The starting design was a nanobody modelled against the target protein Dmd, which it met with all three CDR loops and part of its framework.

Target sequence: MKTKKEIKEQRKELKDSATSVSLVKKGDKRIASPSRICSLCGQQLSGMNYTKGKALSKVNHFHLQYSKYIYFDICADINNCYKNLRKRGEMD

Starting nanobody: EVQLVESGGGLVQPGRSLTLSCAASGFTFSTNVAGWYRQAPGKQRELVAAIIKSVTKYADSVKGRFTISRDNAKNSIYLQMNSLRPEDTALYYCAAFDLVTLPQYWGQGTQVTVSS

Here is the predicted structure of the unmutated complex.
Amino acid sequence: MKTKKEIKEQRKELKDSATSVSLVKKGDKRIASPSRICSLCGQQLSGMNYTKGKALSKVNHFHLQYSKYIYFDICADINNCYKNLRKRGEMD
Amino acid sequence: EVQLVESGGGLVQPGRSLTLSCAASGFTFSTNVAGWYRQAPGKQRELVAAIIKSVTKYADSVKGRFTISRDNAKNSIYLQMNSLRPEDTALYYCAAFDLVTLPQYWGQGTQVTVSS
Repeated sequence: MKTKKEIKEQRKELKDSATSVSLVKKGDKRIASPSRICSLCGQQLSGMNYTKGKALSKVNHFHLQYSKYIYFDICADINNCYKNLRKRGEMD
Repeated sequence: EVQLVESGGGLVQPGRSLTLSCAASGFTFSTNVAGWYRQAPGKQRELVAAIIKSVTKYADSVKGRFTISRDNAKNSIYLQMNSLRPEDTALYYCAAFDLVTLPQYWGQGTQVTVSS
């Protein structure tokens, strides 16, 4: 069972250790992947823009780059993480 | 000098399991980002799984079947691969990023072949 304190600490640790942190807003079409998922809560963060066949951001998120080969994504709004974890039975 | 040495690959039947290991020297997994990538012939190298501290990430195609883990005492990461499918056939690479010095390191790869 995860706590809010644990999630808050994990988010801080991921952001503080990243080489680059970018805020990606909902609707942004300049992203490379239609399959971004929040590493903490499993929220789908991007999808396919079927009108253009290109990736589209579905949820505000931080894109956390560690190298050109390794990145993590997390929801911009921590409350979205809490909500999703509760839905999955992983948080009080 | 940093070295990443993968092991545990092989030929297995569909539905079976394998555990890949990657041992590091000159590099510490517990304080850095590490992961597994794979490359099948004629395809681009793709992320399979990554780990930093207790946070993990998986490709959609392996989620629920593969588990990345780290043993800090052995300075090693592992990939437990269950319910293997022919499309998992690839050369699997250990990869690591040193958060202090910033270079990225790759192992030589270990072959996994899933065939009946």

All structures and binding effects described here were computational predictions, not experimental measurements. Residues are numbered sequentially along each chain, not by an antibody scheme.

Much of the interface centred on the target stretch from Tyr66 to Phe72. Binder Val33 in CDR1 lay against target Tyr66 and Ile70, and Ile52 in CDR2 against target Tyr66 and Phe72. Framework residues Tyr37 and Trp106 met target Tyr69, with Tyr37 hydrogen-bonding to its backbone. CDR2 also reached the target's helical residues Gln10, Glu13 and Leu14, while CDR3 covered target Tyr66, Ser67 and Tyr69.

A script chose the edits. Each variant was built on and compared with the reference, meaning the best design up to that point.

## Variant 1: p.Ala50Pro

Binder Ala50 in CDR2 rested against target Phe72. Replacing it with proline was expected to reduce affinity, and the edit was dropped. The variant could not be placed on the target with confidence, so its contacts were unknown. Proline lacks a backbone NH and may have distorted the start of the loop.

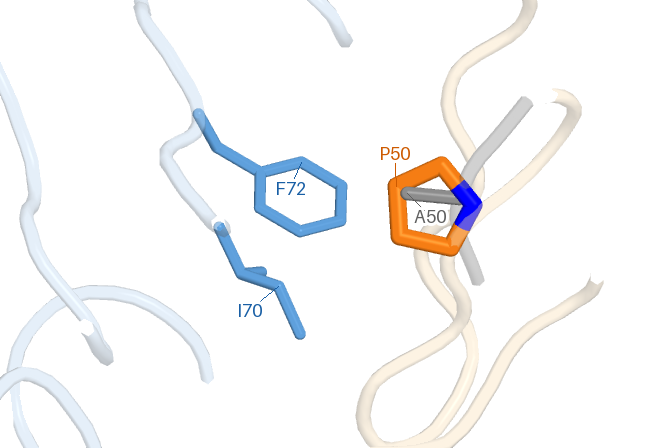
The p.Ala50Pro site, with the old side chain gray, the new one orange, and target Ile70 and Phe72 blue. In every panel, a dashed line is a polar contact in that particular model; the text follows the consensus of the predictions, so the two can differ.

## Variant 2: p.Lys53Arg

This CDR2 edit exchanged one positive side chain for another where binder Lys53 lay against target Glu13. The predicted effect was neutral, and the reference stood. Arginine kept the contact and added a salt bridge to Glu13, whose benefit was perhaps offset by the cost of removing water from the charges.

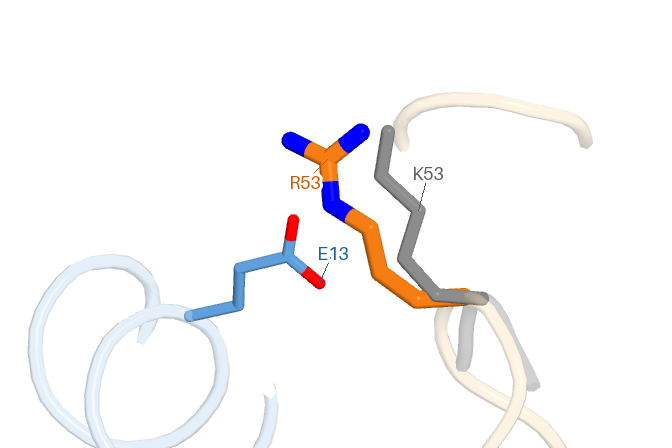
The p.Lys53Arg edit beside target Glu13.

## Variant 3: p.Leu102Lys

Binder Leu102 in CDR3 only grazed target Thr19. Lysine here was expected to enhance affinity, and this variant became the reference.

Lys102 itself just brushed target Ser17 and Thr19. Elsewhere, binder Ile52 gained contact with target Leu14 and binder Leu99 with target Tyr66, while binder Tyr37 lost target Ile70 and binder Val55 lost target Gln10. A flexible, positive side chain may have suited this polar edge better than a hydrophobic one.

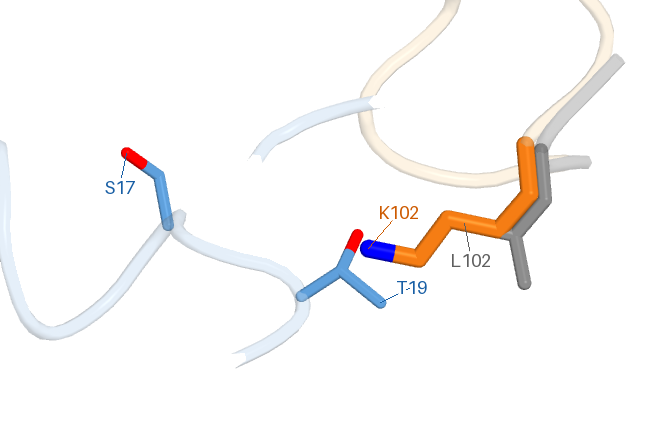
The p.Leu102Lys edit with target Ser17 and Thr19.

## Variant 4: p.Gln104Met

In CDR3, binder Gln104 hydrogen-bonded to target Ser67 and leaned on target Tyr69. The predicted effect of methionine was positive, so it joined Lys102 in the reference.

Met104 gave up the hydrogen bond but contacted both Tyr69 and Ile70 of the target, while binder Ala50 lost contact with target Phe72. Covering hydrophobic surface with a long, nonpolar side chain probably outweighed the lost bond.

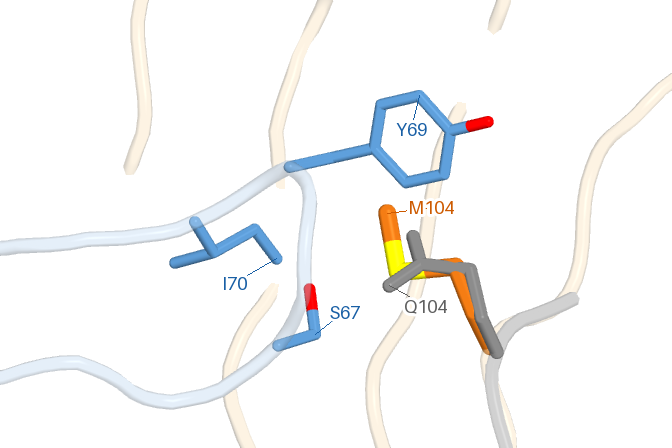
The p.Gln104Met edit with target Ser67, Tyr69 and Ile70.

## Variant 5: p.Lys53Arg

Arginine was tried on the updated reference, where binder Lys53 made only faint contact with target Glu13. It was predicted to be harmless but no help, and was not kept. The salt bridge to Glu13 formed again, apparently adding little by itself.

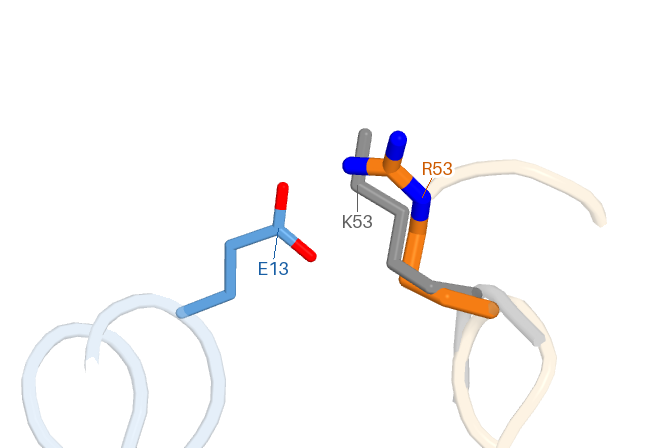
Target Glu13 and the p.Lys53Arg edit.

## Variant 6: p.Lys102Glu

This edit reversed the charge of binder Lys102, which in the current reference hydrogen-bonded to target Thr19. It was expected to reduce affinity sharply, and lysine stayed.

Glu102 scarcely reached Thr19, and binder Tyr37, Ile52 and Val55 lost packing against target Tyr69, Leu14 and Ser39, respectively. A carboxylate cannot donate a hydrogen bond as lysine can, and losing that anchor may have shifted the wider interface.

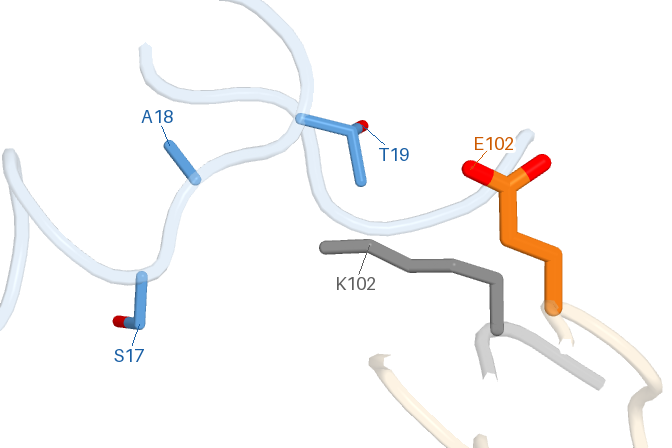
The p.Lys102Glu edit with target Ser17, Ala18 and Thr19.

## Variant 7: p.Val55Leu

Binder Val55 in CDR2 nestled among target Gln10, Leu14, Ser39, Leu40 and Phe72. Leucine was predicted to be harmful and was discarded. It retained target Leu14, Ser39 and Leu40 but lost Gln10 and Phe72. Both side chains are hydrophobic, so the pocket probably preferred valine's compact shape.

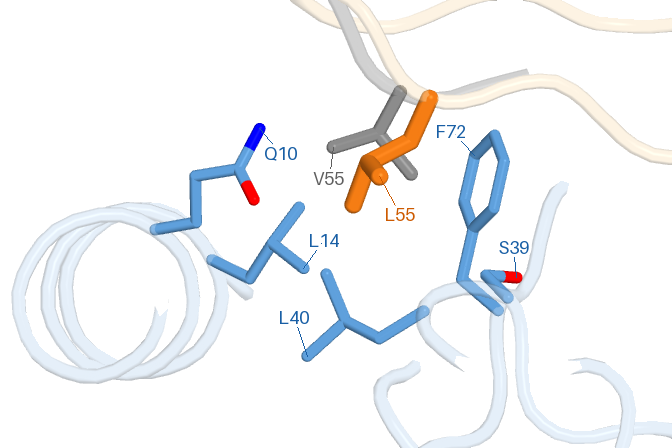
The p.Val55Leu edit among target Gln10, Leu14, Ser39, Leu40 and Phe72.

## Variant 8: p.Phe97Ile and p.Met104Thr

Two CDR3 residues changed together: Phe97, which lay against target Tyr66 and Ser67, and Met104, which covered target Tyr69 and Ile70. The predicted effect was negative, and neither edit was kept.

Ile97 contacted target Ser67 and Ile70, while Thr104 only skimmed target Ser67 and Tyr69. Binder Leu99 lost target Ser17 and Tyr66, although binder Tyr37 regained target Ile70 and binder Ala50 regained target Phe72. Poorer coverage of the tyrosines was a plausible cause, but this variant could not separate the edits.

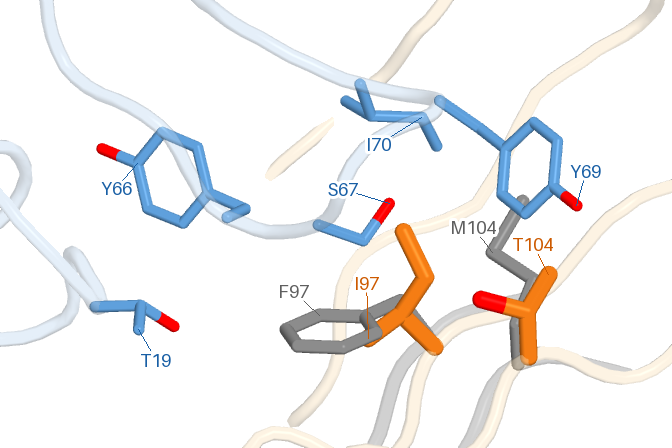
The p.Phe97Ile and p.Met104Thr edits with target Tyr66, Ser67, Tyr69 and Ile70.

## Variant 9: p.Ile51Gln

Binder Ile51 in CDR2 had only marginal contact with target Phe72. Glutamine was expected to leave affinity about the same, so the reference stood. Its contact with Phe72 was equally faint, suggesting that this side chain contributed little to the interface.

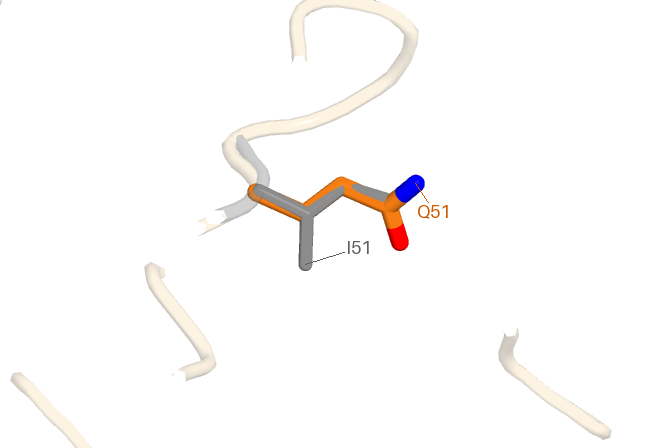
The p.Ile51Gln edit, with no target residue near enough to be drawn.

## Variant 10: p.Leu99Asn

Binder Leu99 in CDR3 sat against target Ser17 and Tyr66. Asparagine had a negative predicted effect and was not adopted. It barely reached either residue, and binder Ile52 lost target Leu14 while binder Ala50 regained target Phe72. A polar amide was probably a poor substitute for leucine against the tyrosine ring.

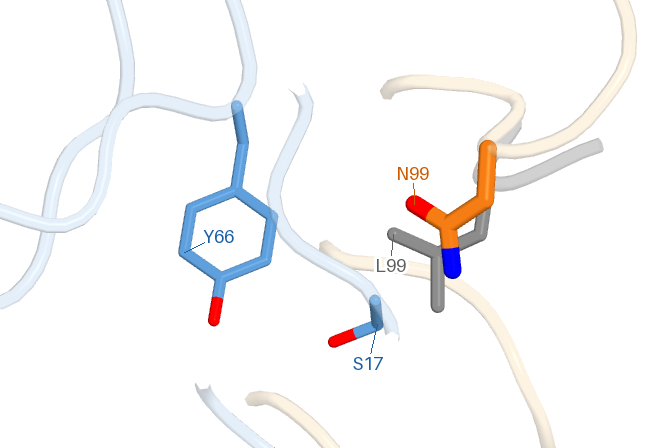
The p.Leu99Asn edit with target Ser17 and Tyr66.

## Variant 11: p.Leu99His

Histidine next replaced the same leucine beside target Ser17 and Tyr66. It was predicted to be harmful, and leucine remained. His99 held Ser17 but lost Tyr66, while binder Ala50 again picked up target Phe72. Both replacements thus pointed to leucine's nonpolar contact with Tyr66 as the useful feature.

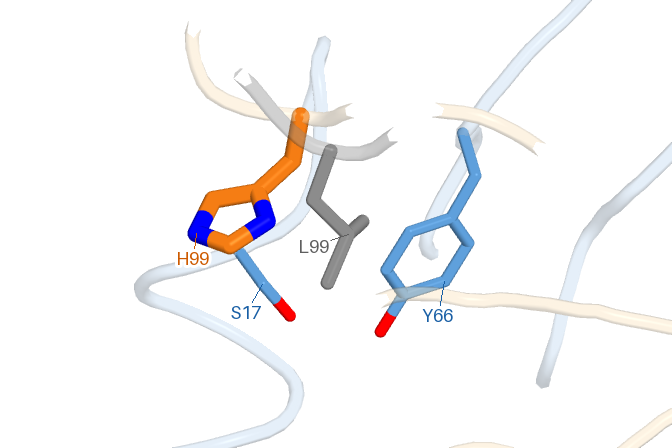
Target Ser17 and Tyr66 beside the p.Leu99His edit.

## Variant 12: p.Lys102Glu and p.Met104Leu

Before these edits, binder Lys102 hydrogen-bonded to target Thr19, and binder Met104 rested on target Tyr69 and Ile70. The pair was expected to reduce affinity greatly and was discarded.

Glu102 had no stable target contact, and Leu104 touched target Ser67 and Tyr69 but not Ile70. Binder Ile52 and Leu99 lost target Leu14 and Tyr66, respectively, while binder Ala50 regained target Phe72. Given variant 6, the charge reversal could have accounted for the outcome, leaving leucine's own effect unresolved.

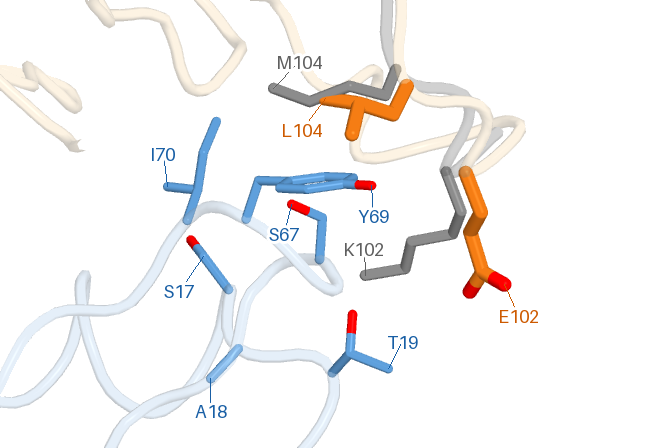
The p.Lys102Glu and p.Met104Leu edits with target Ser17, Thr19, Ser67, Tyr69 and Ile70.

## Variant 13: p.Lys53Arg and p.Pro103Glu

Binder Lys53 lightly brushed target Glu13, and Pro103 in CDR3 made no lasting contact with the target. Together the edits were predicted to be helpful, and both entered the reference.

Arg53 lay against target Glu13 and formed a salt bridge with it, whereas Glu103 found no consistent partner. Arginine alone had been neutral on the same reference, which implicated Glu103, either by itself or in combination. The contacts did not explain its role, although removing proline might have let CDR3 relax.

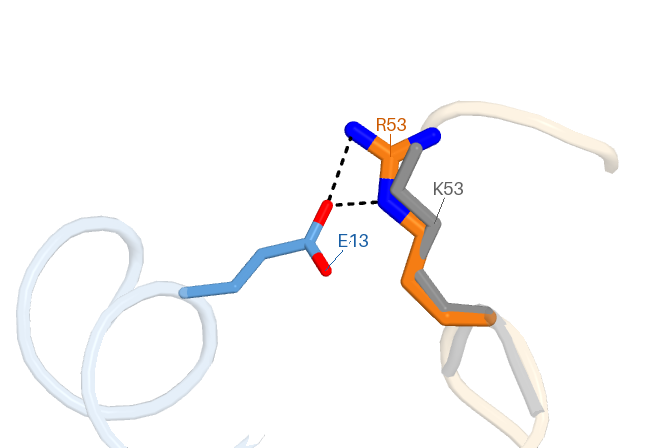
The p.Lys53Arg edit of this pair, with target Glu13.

## Variant 14: p.Met104Val

Valine shortened binder residue 104, where methionine spanned target Tyr69 and Ile70. The predicted effect was negative, so methionine stayed. Val104 only grazed target Ser67 and Tyr69, though binder Phe97 gained contact with target Ile70. The short, branched side chain probably lacked the reach to cover this patch.

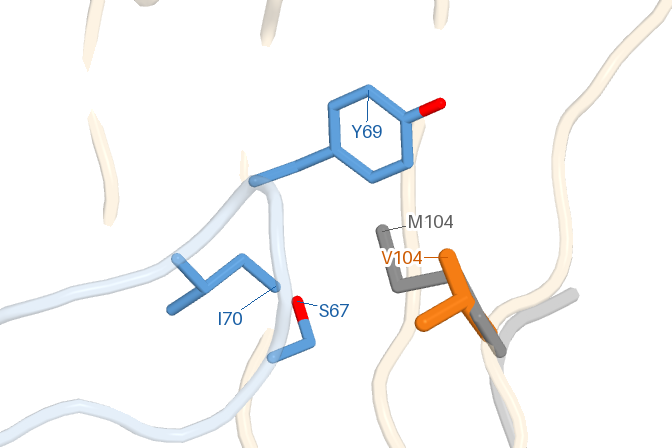
The p.Met104Val edit with target Ser67, Tyr69 and Ile70.

## Variant 15: p.Lys57Trp

Binder Lys57 in CDR2 hydrogen-bonded to the backbone of target Tyr71 and lay along target Phe72. Tryptophan was predicted to be very harmful and was rejected. It preserved the Phe72 contact but lost the hydrogen bond, suggesting that aromatic bulk could not replace a well-placed amino group.

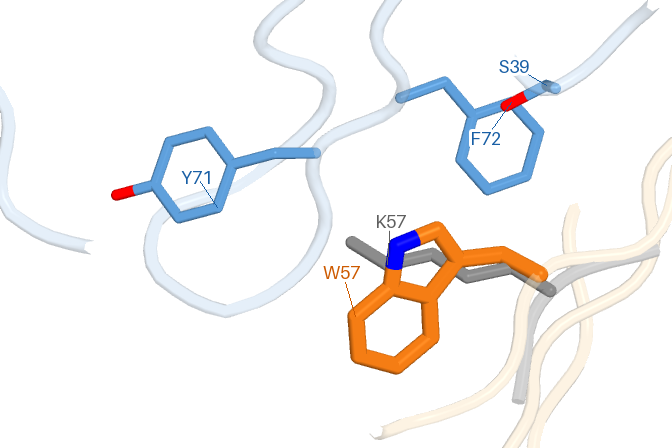
The p.Lys57Trp edit with target Ser39, Tyr71 and Phe72.

## Variant 16: p.Phe97Gln and p.Met104Asp

Polar residues replaced binder Phe97, which touched target Tyr66 and Ser67, and binder Met104, which touched target Tyr69 and Ile70. The combination was expected to reduce affinity, and the reference was unchanged.

Gln97 hydrogen-bonded to the backbone of target Tyr66 and kept Ser67, while Asp104 hardly met target Ser67 and Tyr69. Binder Arg53 and Leu99 also lost packing against target Glu13 and Ser17, respectively. The new bond apparently could not repay the lost nonpolar contact, though neither edit was tested alone.

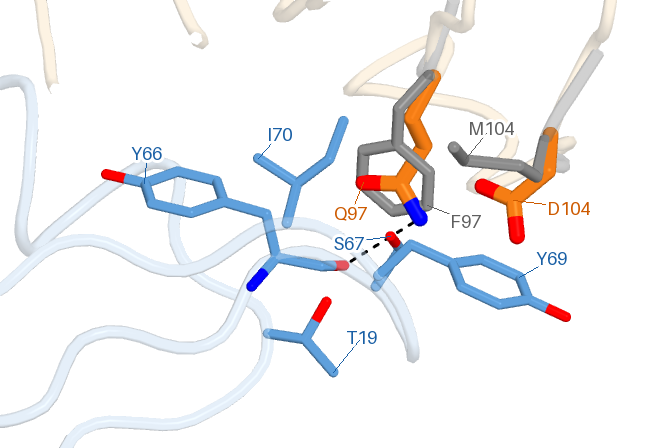
The p.Phe97Gln and p.Met104Asp edits with target Tyr66, Ser67, Tyr69 and Ile70.

## Variant 17: p.Phe97Ile

This time isoleucine replaced binder Phe97, beside target Tyr66 and Ser67, with no accompanying edit. Its predicted effect was negative, and phenylalanine was retained. As in variant 8, Ile97 kept target Ser67 and traded Tyr66 for Ile70. An aromatic ring against Tyr66 therefore seemed worth more than added contact with Ile70.

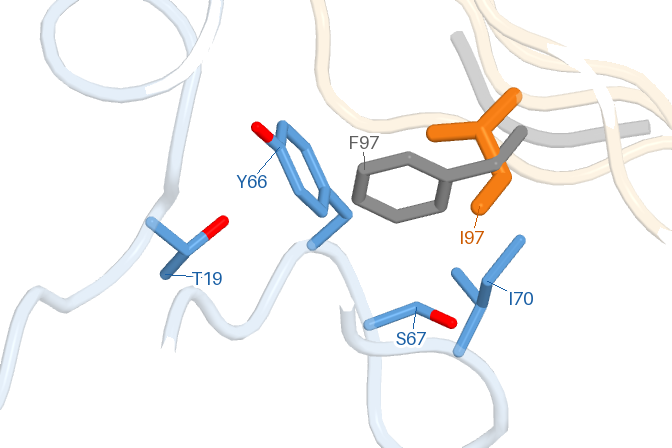
The p.Phe97Ile edit with target Thr19, Tyr66, Ser67 and Ile70.

## Variant 18: p.Ser54Thr and p.Lys57Val

In CDR2, binder Ser54 hydrogen-bonded to target Gln10, while binder Lys57 bonded to the backbone of target Tyr71 and touched Phe72. The predicted effect of changing both was strongly negative, and neither edit was kept.

Thr54 preserved the bond to Gln10, whereas Val57 kept only the Phe72 contact. The echo of variant 15 made the lost backbone bond the likelier cause, although a contribution from threonine could not be excluded.

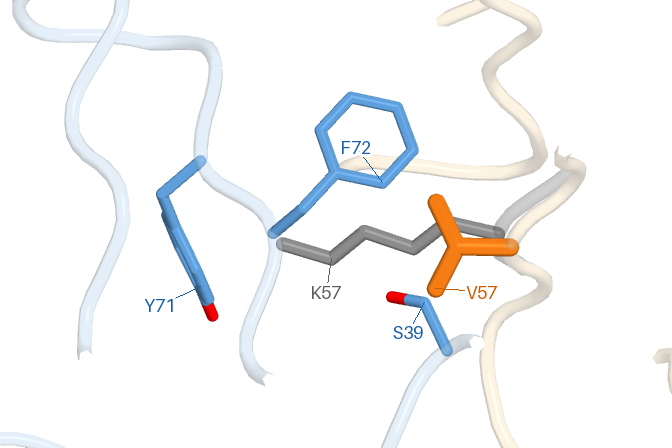
The p.Lys57Val edit of this pair, with target Ser39, Tyr71 and Phe72.

## The resulting design and its lessons

The best design overall was variant 13, carrying p.Lys53Arg, p.Leu102Lys, p.Pro103Glu and p.Gln104Met. Together these edits were expected to enhance affinity greatly over the start, although the interface was modelled with only moderate confidence.

Final nanobody: EVQLVESGGGLVQPGRSLTLSCAASGFTFSTNVAGWYRQAPGKQRELVAAIIRSVTKYADSVKGRFTISRDNAKNSIYLQMNSLRPEDTALYYCAAFDLVTKEMYWGQGTQVTVSS

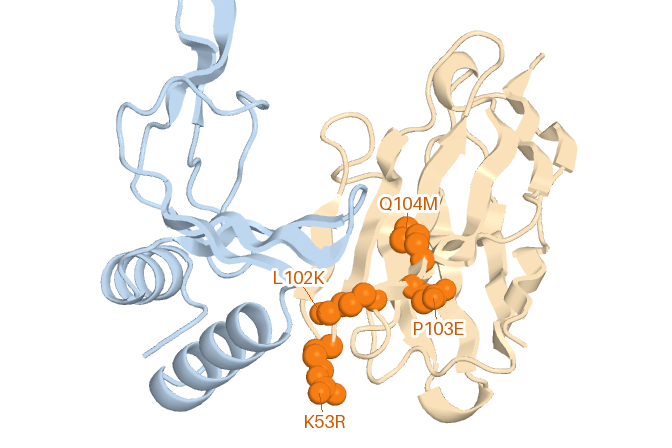
The whole final complex, with the target pale blue, the binder pale orange, and side chains that differ from the start as orange spheres.

The predictions favored a binder that covered the target's Tyr66, Tyr69, Ile70 and Phe72 with well-fitting nonpolar side chains. On the binder, that meant compact valine at 55, aromatic phenylalanine at 97, leucine at 99 and long, flexible methionine at 104. Binder Val33, Tyr37, Ile52 and Trp106 also lined this surface but were never varied.

Around that core, the predictions favored two binder lysines as hydrogen-bond donors: Lys57 to the backbone of target Tyr71, and Lys102 to target Thr19. Binder Ser54 supplied a further bond to target Gln10. Binder Arg53 paired with target Glu13, but a predicted gain appeared only when binder Glu103 came with it. Binder position 51 tolerated glutamine.

The changes to avoid, by these predictions, were above all replacing binder Lys57 or putting glutamate at 102. Also disfavored were proline at 50, leucine at 55, loss of the ring at 97, polar residues at 99 and short side chains at 104.